Reshaping a nanobody against a HicB-like antitoxin

The nanobody in this tutorial starts out covering a strand of a bacterial HicB-like antitoxin domain-containing protein, along with the acidic loops beside it and some basic residues near the end of the chain. Nothing here is measured in a lab: all structures are computed, and each effect is judged from the modelled interface.

Target: MEYFYAVFTKEDDNVLVSIPDVEICETFGKTWNEAYEMGVDALAACLSEPETIVHPKSTRESLQADNPESEIVPIPVDESIRKKYTKTKRFNVIFPEDLLVRVDEYRAGAGMKRSQLLAEAAEQYLEAQV

Starting nanobody: QVQLQESGGGLVQAGGSLRLSCATSTHTSGIVIMAWFRQAPGKEREFVAVLARPSGKADYANSVKNRFTISRDNAKNTVYLQMNSLKPEDTAVYYCAASDSTYGYRYEERYDNWGQGTQVTVSS

Computed backbone of the complex, before any changes:
Amino acid sequence: MEYFYAVFTKEDDNVLVSIPDVEICETFGKTWNEAYEMGVDALAACLSEPETIVHPKSTRESLQADNPESEIVPIPVDESIRKKYTKTKRFNVIFPEDLLVRVDEYRAGAGMKRSQLLAEAAEQYLEAQV
Amino acid sequence: QVQLQESGGGLVQAGGSLRLSCATSTHTSGIVIMAWFRQAPGKEREFVAVLARPSGKADYANSVKNRFTISRDNAKNTVYLQMNSLKPEDTAVYYCAASDSTYGYRYEERYDNWGQGTQVTVSS
């Protein structure tokens, strides 16, 4: 089991999360608990990206010295977590325009990305096929 | 929803420089990354550069690495793209985008907030 240290910083109504050992792996939450959960998800997603091979190398002490007003929080990662996220692939599709408008209106109101909604919808449909 | 407005585009000779600006609305809470994309005629919109707000870290497409620099001015809520050593292949509409997540930052579908774009034309 490895630990990636995350830097948690309060900014207004948010807690910002940065994981310095991964090149660009950052998120936020409105509470400390939400920020931690978002940090775990962000780290797992970043580590699942193609060609992302990174291991923890920063120490808690060095990060704290560089970020005196932040909290340094260890996030544990093992092989099961590294394999949790499915690799993603970008591809082009032709989509009915009226349907796409409805999708975009719904997902914006629900706080979802287009790809997130479509993936969940596809998964739900496939599960219904028994 | 954050409003984004690009500026600074124009016509420049090959080898020249331009600086694009992307102004945000007055509130940046919930914005974790800001990015530039570009779209040449007949091509898909492609990633150019990204800046992570919390850390200040940046990443670039290989085609622009060492020629373009993304930076910010926190006092003005503005992100810049300094484009040096411009080539005719850099001709495109440049778009600014913002997201609350770094996951998949190279892919346009991860961004919900976009500007209207600014034209950059590099003559040979």

Numbering runs sequentially along each chain, not by an antibody scheme. Every substitution is in the nanobody, and each mutant is compared with the baseline, the best design so far.

1. Should we expect D to E at position 112 to boost binding? This CDR3 aspartate forms salt bridges with target R107 and K113. Result: No, expect no change. The glutamate only grazes R107, which suggests those bridges contribute little.

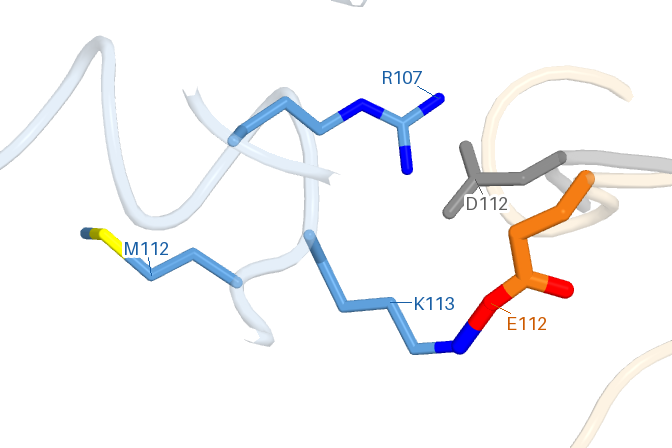
D to E at position 112 near target R107 and K113, with the old side chain gray, the new one orange and target residues blue. These views use one predicted model apiece and draw its polar contacts as dashes; the text follows the consensus of the predictions, so the two can differ.

2. What does R to W at position 110 do to predicted affinity? This CDR3 arginine hydrogen-bonds to target S115. Result: It stays about level. The tryptophan lies against target K113 and S115 and makes a backbone hydrogen bond to K113, apparently an even trade.

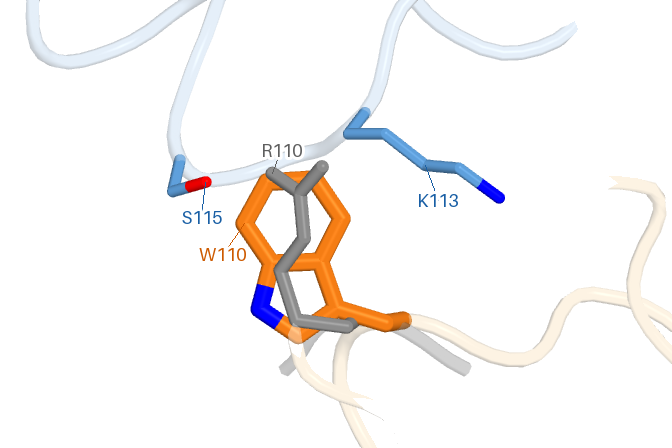
R to W at position 110, with target K113 and S115.

3. Good or bad for modelled binding: D to E at position 100, Y to S at 103 and D to T at 112? Both aspartates pair with target K113, while the tyrosine rests on target A45 and E49. Result: Neither. The glutamate meets target F28, the serine keeps only faint contact and the threonine has no steady partner. Again the K113 bridges look dispensable.

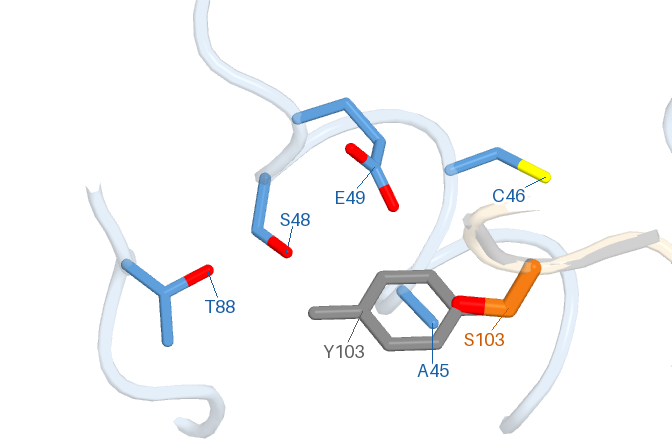
Y to S at position 103, with target A45, S48 and E49.

4. Tighter or looser predicted binding after S to L at position 29, S to Y at 55 and G to E at 104? These residues hydrogen-bond to target N14, E26 and E49, respectively. Result: Far looser. The mutant cannot be placed reliably. Crowding by larger side chains or repulsion from target E49 could be responsible, but no single substitution can be blamed.

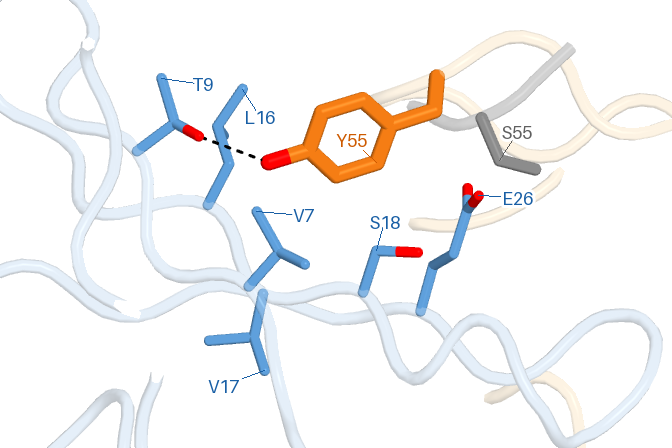
S to Y at position 55, with target L16, S18 and E26.

5. Should we expect Y to E at position 107 to boost binding? This CDR3 tyrosine leans on target R90. Result: No, expect no change. Despite the opposite charge nearby, the glutamate finds no steady partner, so the ring's contact seems expendable.

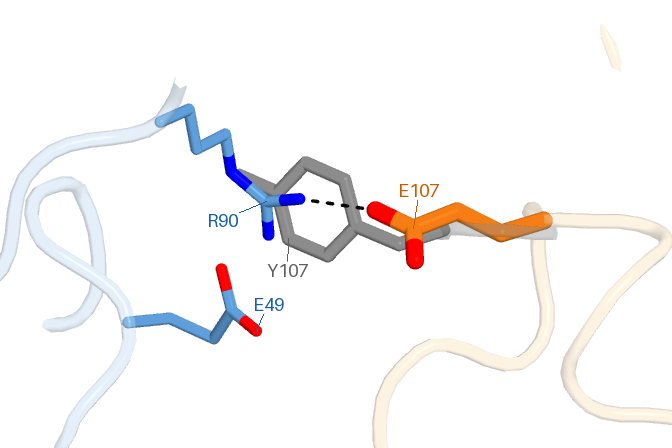
Y to E at position 107, with target E49 and R90.

6. What does V to Q at position 32 do to predicted affinity? This CDR1 valine sits on target strand residues E26, T27 and F28. Result: It lowers it, and the binding geometry becomes uncertain. A longer, polar side chain probably fits poorly where a compact, hydrophobic one sat.

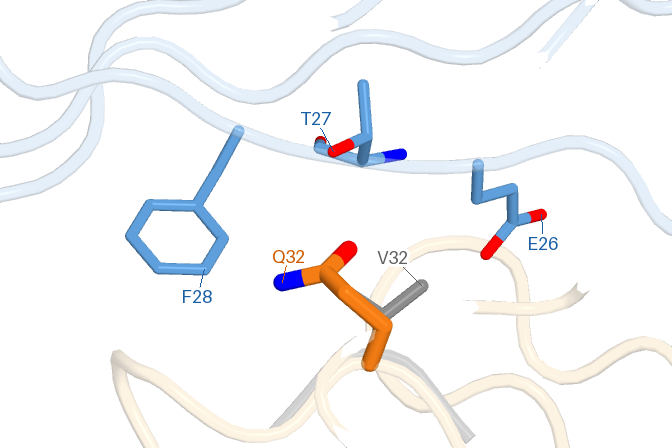
V to Q at position 32, with target E26, T27 and F28.

7. Good or bad for modelled binding: Y to H at position 107, where the tyrosine touches target R90? Result: Neither. Histidine keeps that contact. With glutamate also tolerated, this position looks permissive in the current pose.

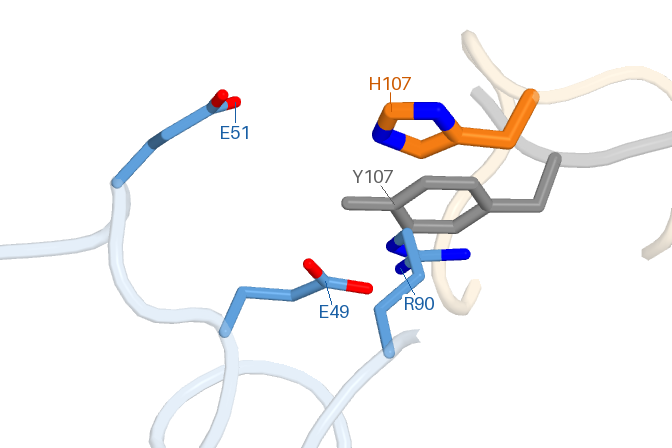
Y to H at position 107, with target E49, E51 and R90.

8. Tighter or looser predicted binding after P to F at position 54? This CDR2 proline touches target L16 and E26. Result: Tighter, and the mutant becomes the baseline. Phenylalanine keeps both contacts, reaches target F28 and adds a backbone hydrogen bond to E26. It likely helps by covering more hydrophobic surface and supplying the backbone NH that proline lacks.

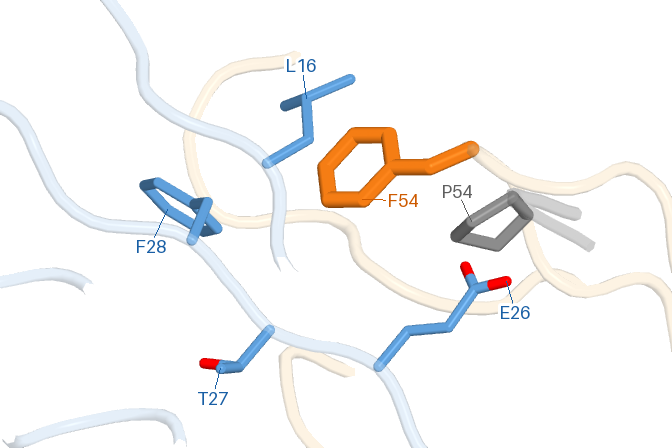
P to F at position 54, with target L16, E26 and F28.

9. Should we expect a boost in binding from D to R at position 59, Y to R at 103 and Y to F at 105? The aspartate sits near the like charge of target E23, while the tyrosines touch target A45 and E49, and target I24, respectively. Result: Yes, a boost is likely, and all three enter the baseline. The new R59 forms a salt bridge with target E23, R103 forms one with target E49, and F105 lies against target E23 and I24. Positive charge plausibly suits these acidic loops, though the credit belongs to the group.

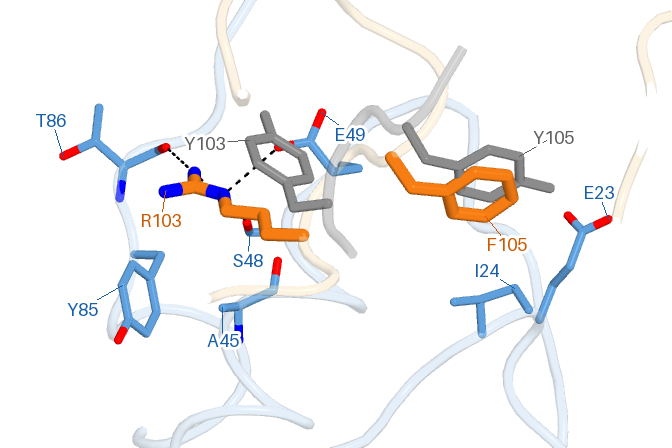
Y to R at position 103 and Y to F at 105, with target E23, I24, E49 and Y85.

10. What happens to predicted affinity with G to A at position 30, F to Y at 54 and D to N at 112? The glycine brushes target F28, the phenylalanine spans target L16 and E26 to F28, and the aspartate pairs with target K113. Result: It falls. Alanine still brushes F28, tyrosine loses T27 and F28, and asparagine has no stable contact. The added hydroxyl may suit the hydrophobic patch poorly, but its effect is not isolated.

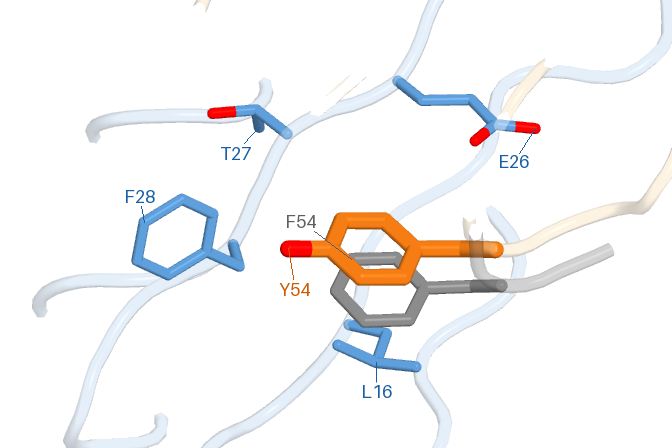
F to Y at position 54, with target L16, E26, T27 and F28.

11. Good or bad for modelled binding: S to G at position 55? This CDR2 serine hydrogen-bonds to target E26 through both backbone and side chain. Result: Bad. Only the backbone bond survives, and nanobody T102 also loses a bond to the E26 backbone. The hydroxyl probably helps anchor the loop, which glycine may also make more flexible.

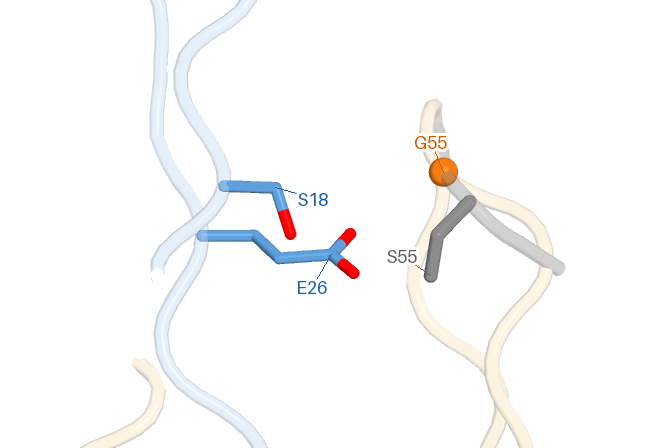
S to G at position 55, with target S18 and E26.

12. Tighter or looser predicted binding after F to V at position 105? This CDR3 ring covers target E23 and I24. Result: Far looser. Valine makes a backbone hydrogen bond to target E49 but loses both of the ring's contacts. It appears too short to cover the hydrophobic I24.

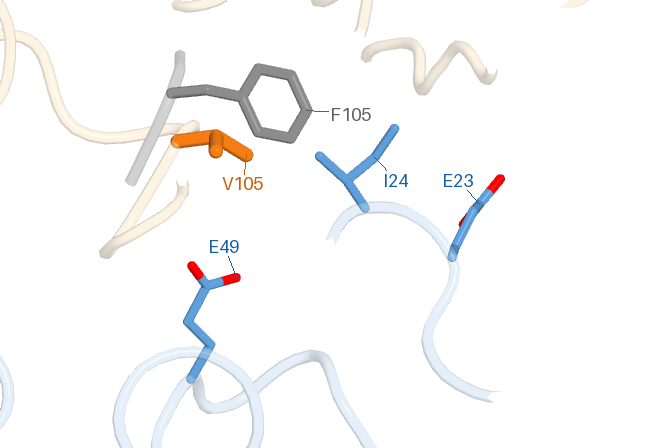
F to V at position 105, with target E23, I24 and E49.

13. Should we expect R to L at position 106 to boost binding? This CDR3 arginine forms a salt bridge with target E23. Result: Yes, a boost is likely, and the mutant becomes the baseline. The pose shifts: leucine settles against target E49 and E51, with a backbone hydrogen bond to E49, while nanobody V32 and V50 gain contacts with target T27 and I24, respectively. The new fit seems to outweigh the lost bridge, perhaps because nanobody R59 already pairs with E23.

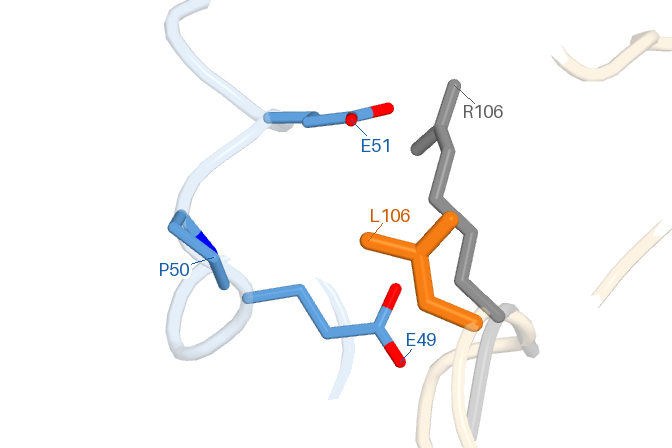
R to L at position 106, with target E49, P50 and E51 and the old binder laid onto the new pose.

14. What does R to Q at position 59 do to predicted affinity? This CDR2 arginine touches target I24 and pairs with target E23. Result: It lowers it. The pose moves, and glutamine still touches E23 but loses the salt bridge and I24. This lone substitution suggests that arginine's charge and reach both matter.

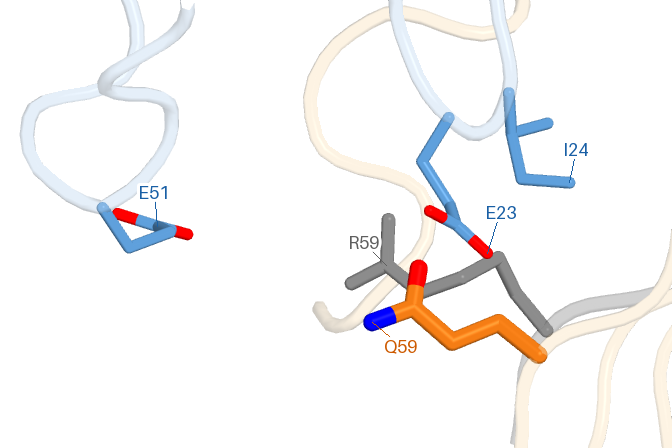
R to Q at position 59, with target E23, I24 and E51.

15. Good or bad for modelled binding: V to K at position 32, A to K at 52 and R to L at 110? The valine sits on target E26 to F28, the alanine on target I24 and E26, and the arginine now bonds to target E49 and the Y85 backbone. Result: Very bad, with no dependable placement of the nanobody. Even on an acidic surface, lysines may be too bulky for these close-fitting sites, though losing the arginine could also contribute.

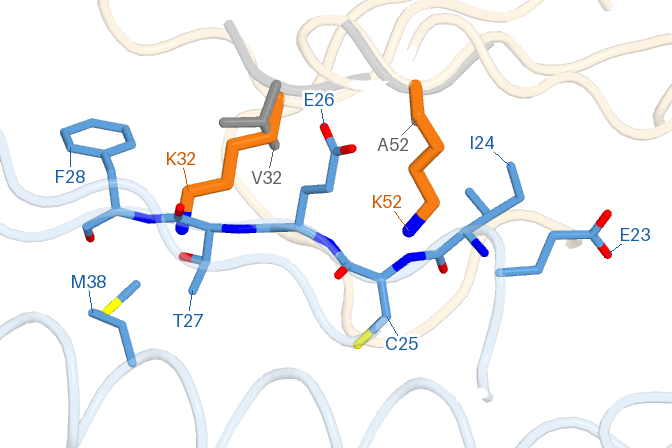
V to K at position 32 and A to K at 52, with target I24, E26 and F28 and the mutant laid onto the earlier pose.

16. Tighter or looser predicted binding after F to A at position 54, D to Y at 100 and S to N at 101? The phenylalanine covers target L16 and E26, the aspartate skims target T27 and F28, and the serine hydrogen-bonds to T27. Result: Far looser. In a shifted pose the tyrosine meets F28, but alanine keeps only the backbone bond to E26 and asparagine loses the T27 bond. Either loss may weaken the hold on the strand.

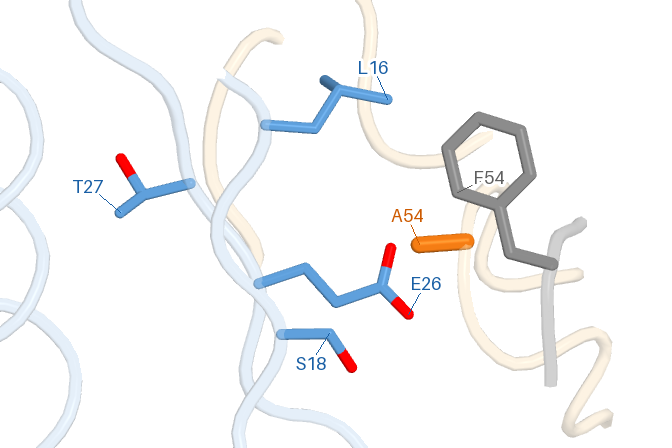
F to A at position 54, with target L16, E26 and T27.

17. Should we expect a boost in binding from R to Y at position 103, F to Y at 105 and L to R at 106? The arginine rests on target Y85, the phenylalanine on target I24, and the leucine on target E49 and E51. Result: No, expect a steep decline. The pose changes, with Y103 on target A45 and E49, Y105 on I24 and R106 without a steady partner. Losing the backbone bonds from positions 105 and 106 to E49 may be part of the cost.

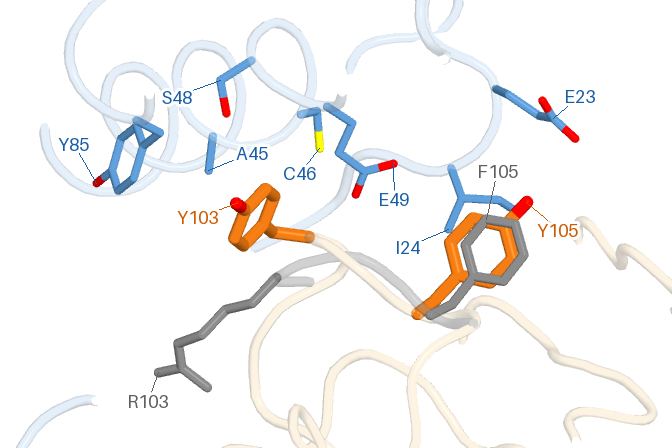
R to Y at position 103 and F to Y at 105, with target I24, A45, E49 and Y85 and the old binder laid onto the new pose.

18. What happens to predicted affinity with R to Y at position 103, L to R at 106 and R to E at 110? The baseline residues engage target Y85, target E49 and E51, and target E49 and Y85, respectively. Result: It falls. As the pose shifts, Y103 touches target A45 and E49, R106 pairs with target E23, and E110 with target R90. The new salt bridges apparently fail to make up for contacts lost at target I24, E26 and E51.

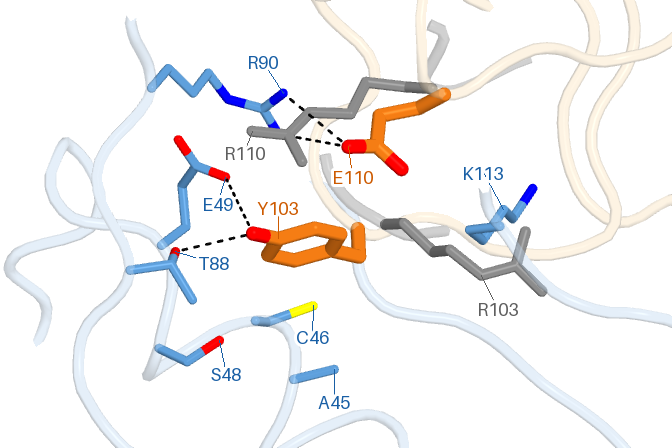
R to Y at position 103 and R to E at 110, with target A45, E49, R90 and K113 and the old binder laid onto the new pose.

The best design is mutant 13, which carries F54, R59, R103, F105 and L106. It is predicted to bind far better than the starting nanobody, with moderate confidence in the interface.

Final nanobody: QVQLQESGGGLVQAGGSLRLSCATSTHTSGIVIMAWFRQAPGKEREFVAVLARFSGKARYANSVKNRFTISRDNAKNTVYLQMNSLKPEDTAVYYCAASDSTRGFLYEERYDNWGQGTQVTVSS

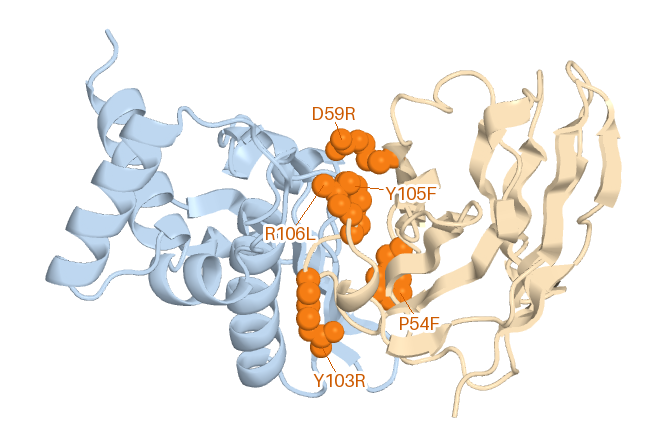
The whole final complex, with the target pale blue, the binder pale orange and side chains that differ from the start as orange spheres.

The predictions favor a close fit along target I24 to F28, with nanobody T102 bonding to the strand's backbone. They favor a compact valine at position 32, phenylalanine at 54 over target L16, serine at 55 for target E26, and phenylalanine at 105 over target I24. At the acidic loops they favor arginine at 59 for target E23 and leucine at 106 against target E49 and E51. The arginines at 103 and 110 lie by target Y85 and E49, though their individual value there is unproven. The same predictions argue against long polar side chains at 32, and possibly 52, and against shrinking 55 or 105. Salt bridges to target R90, R107 and K113 appear to offer little.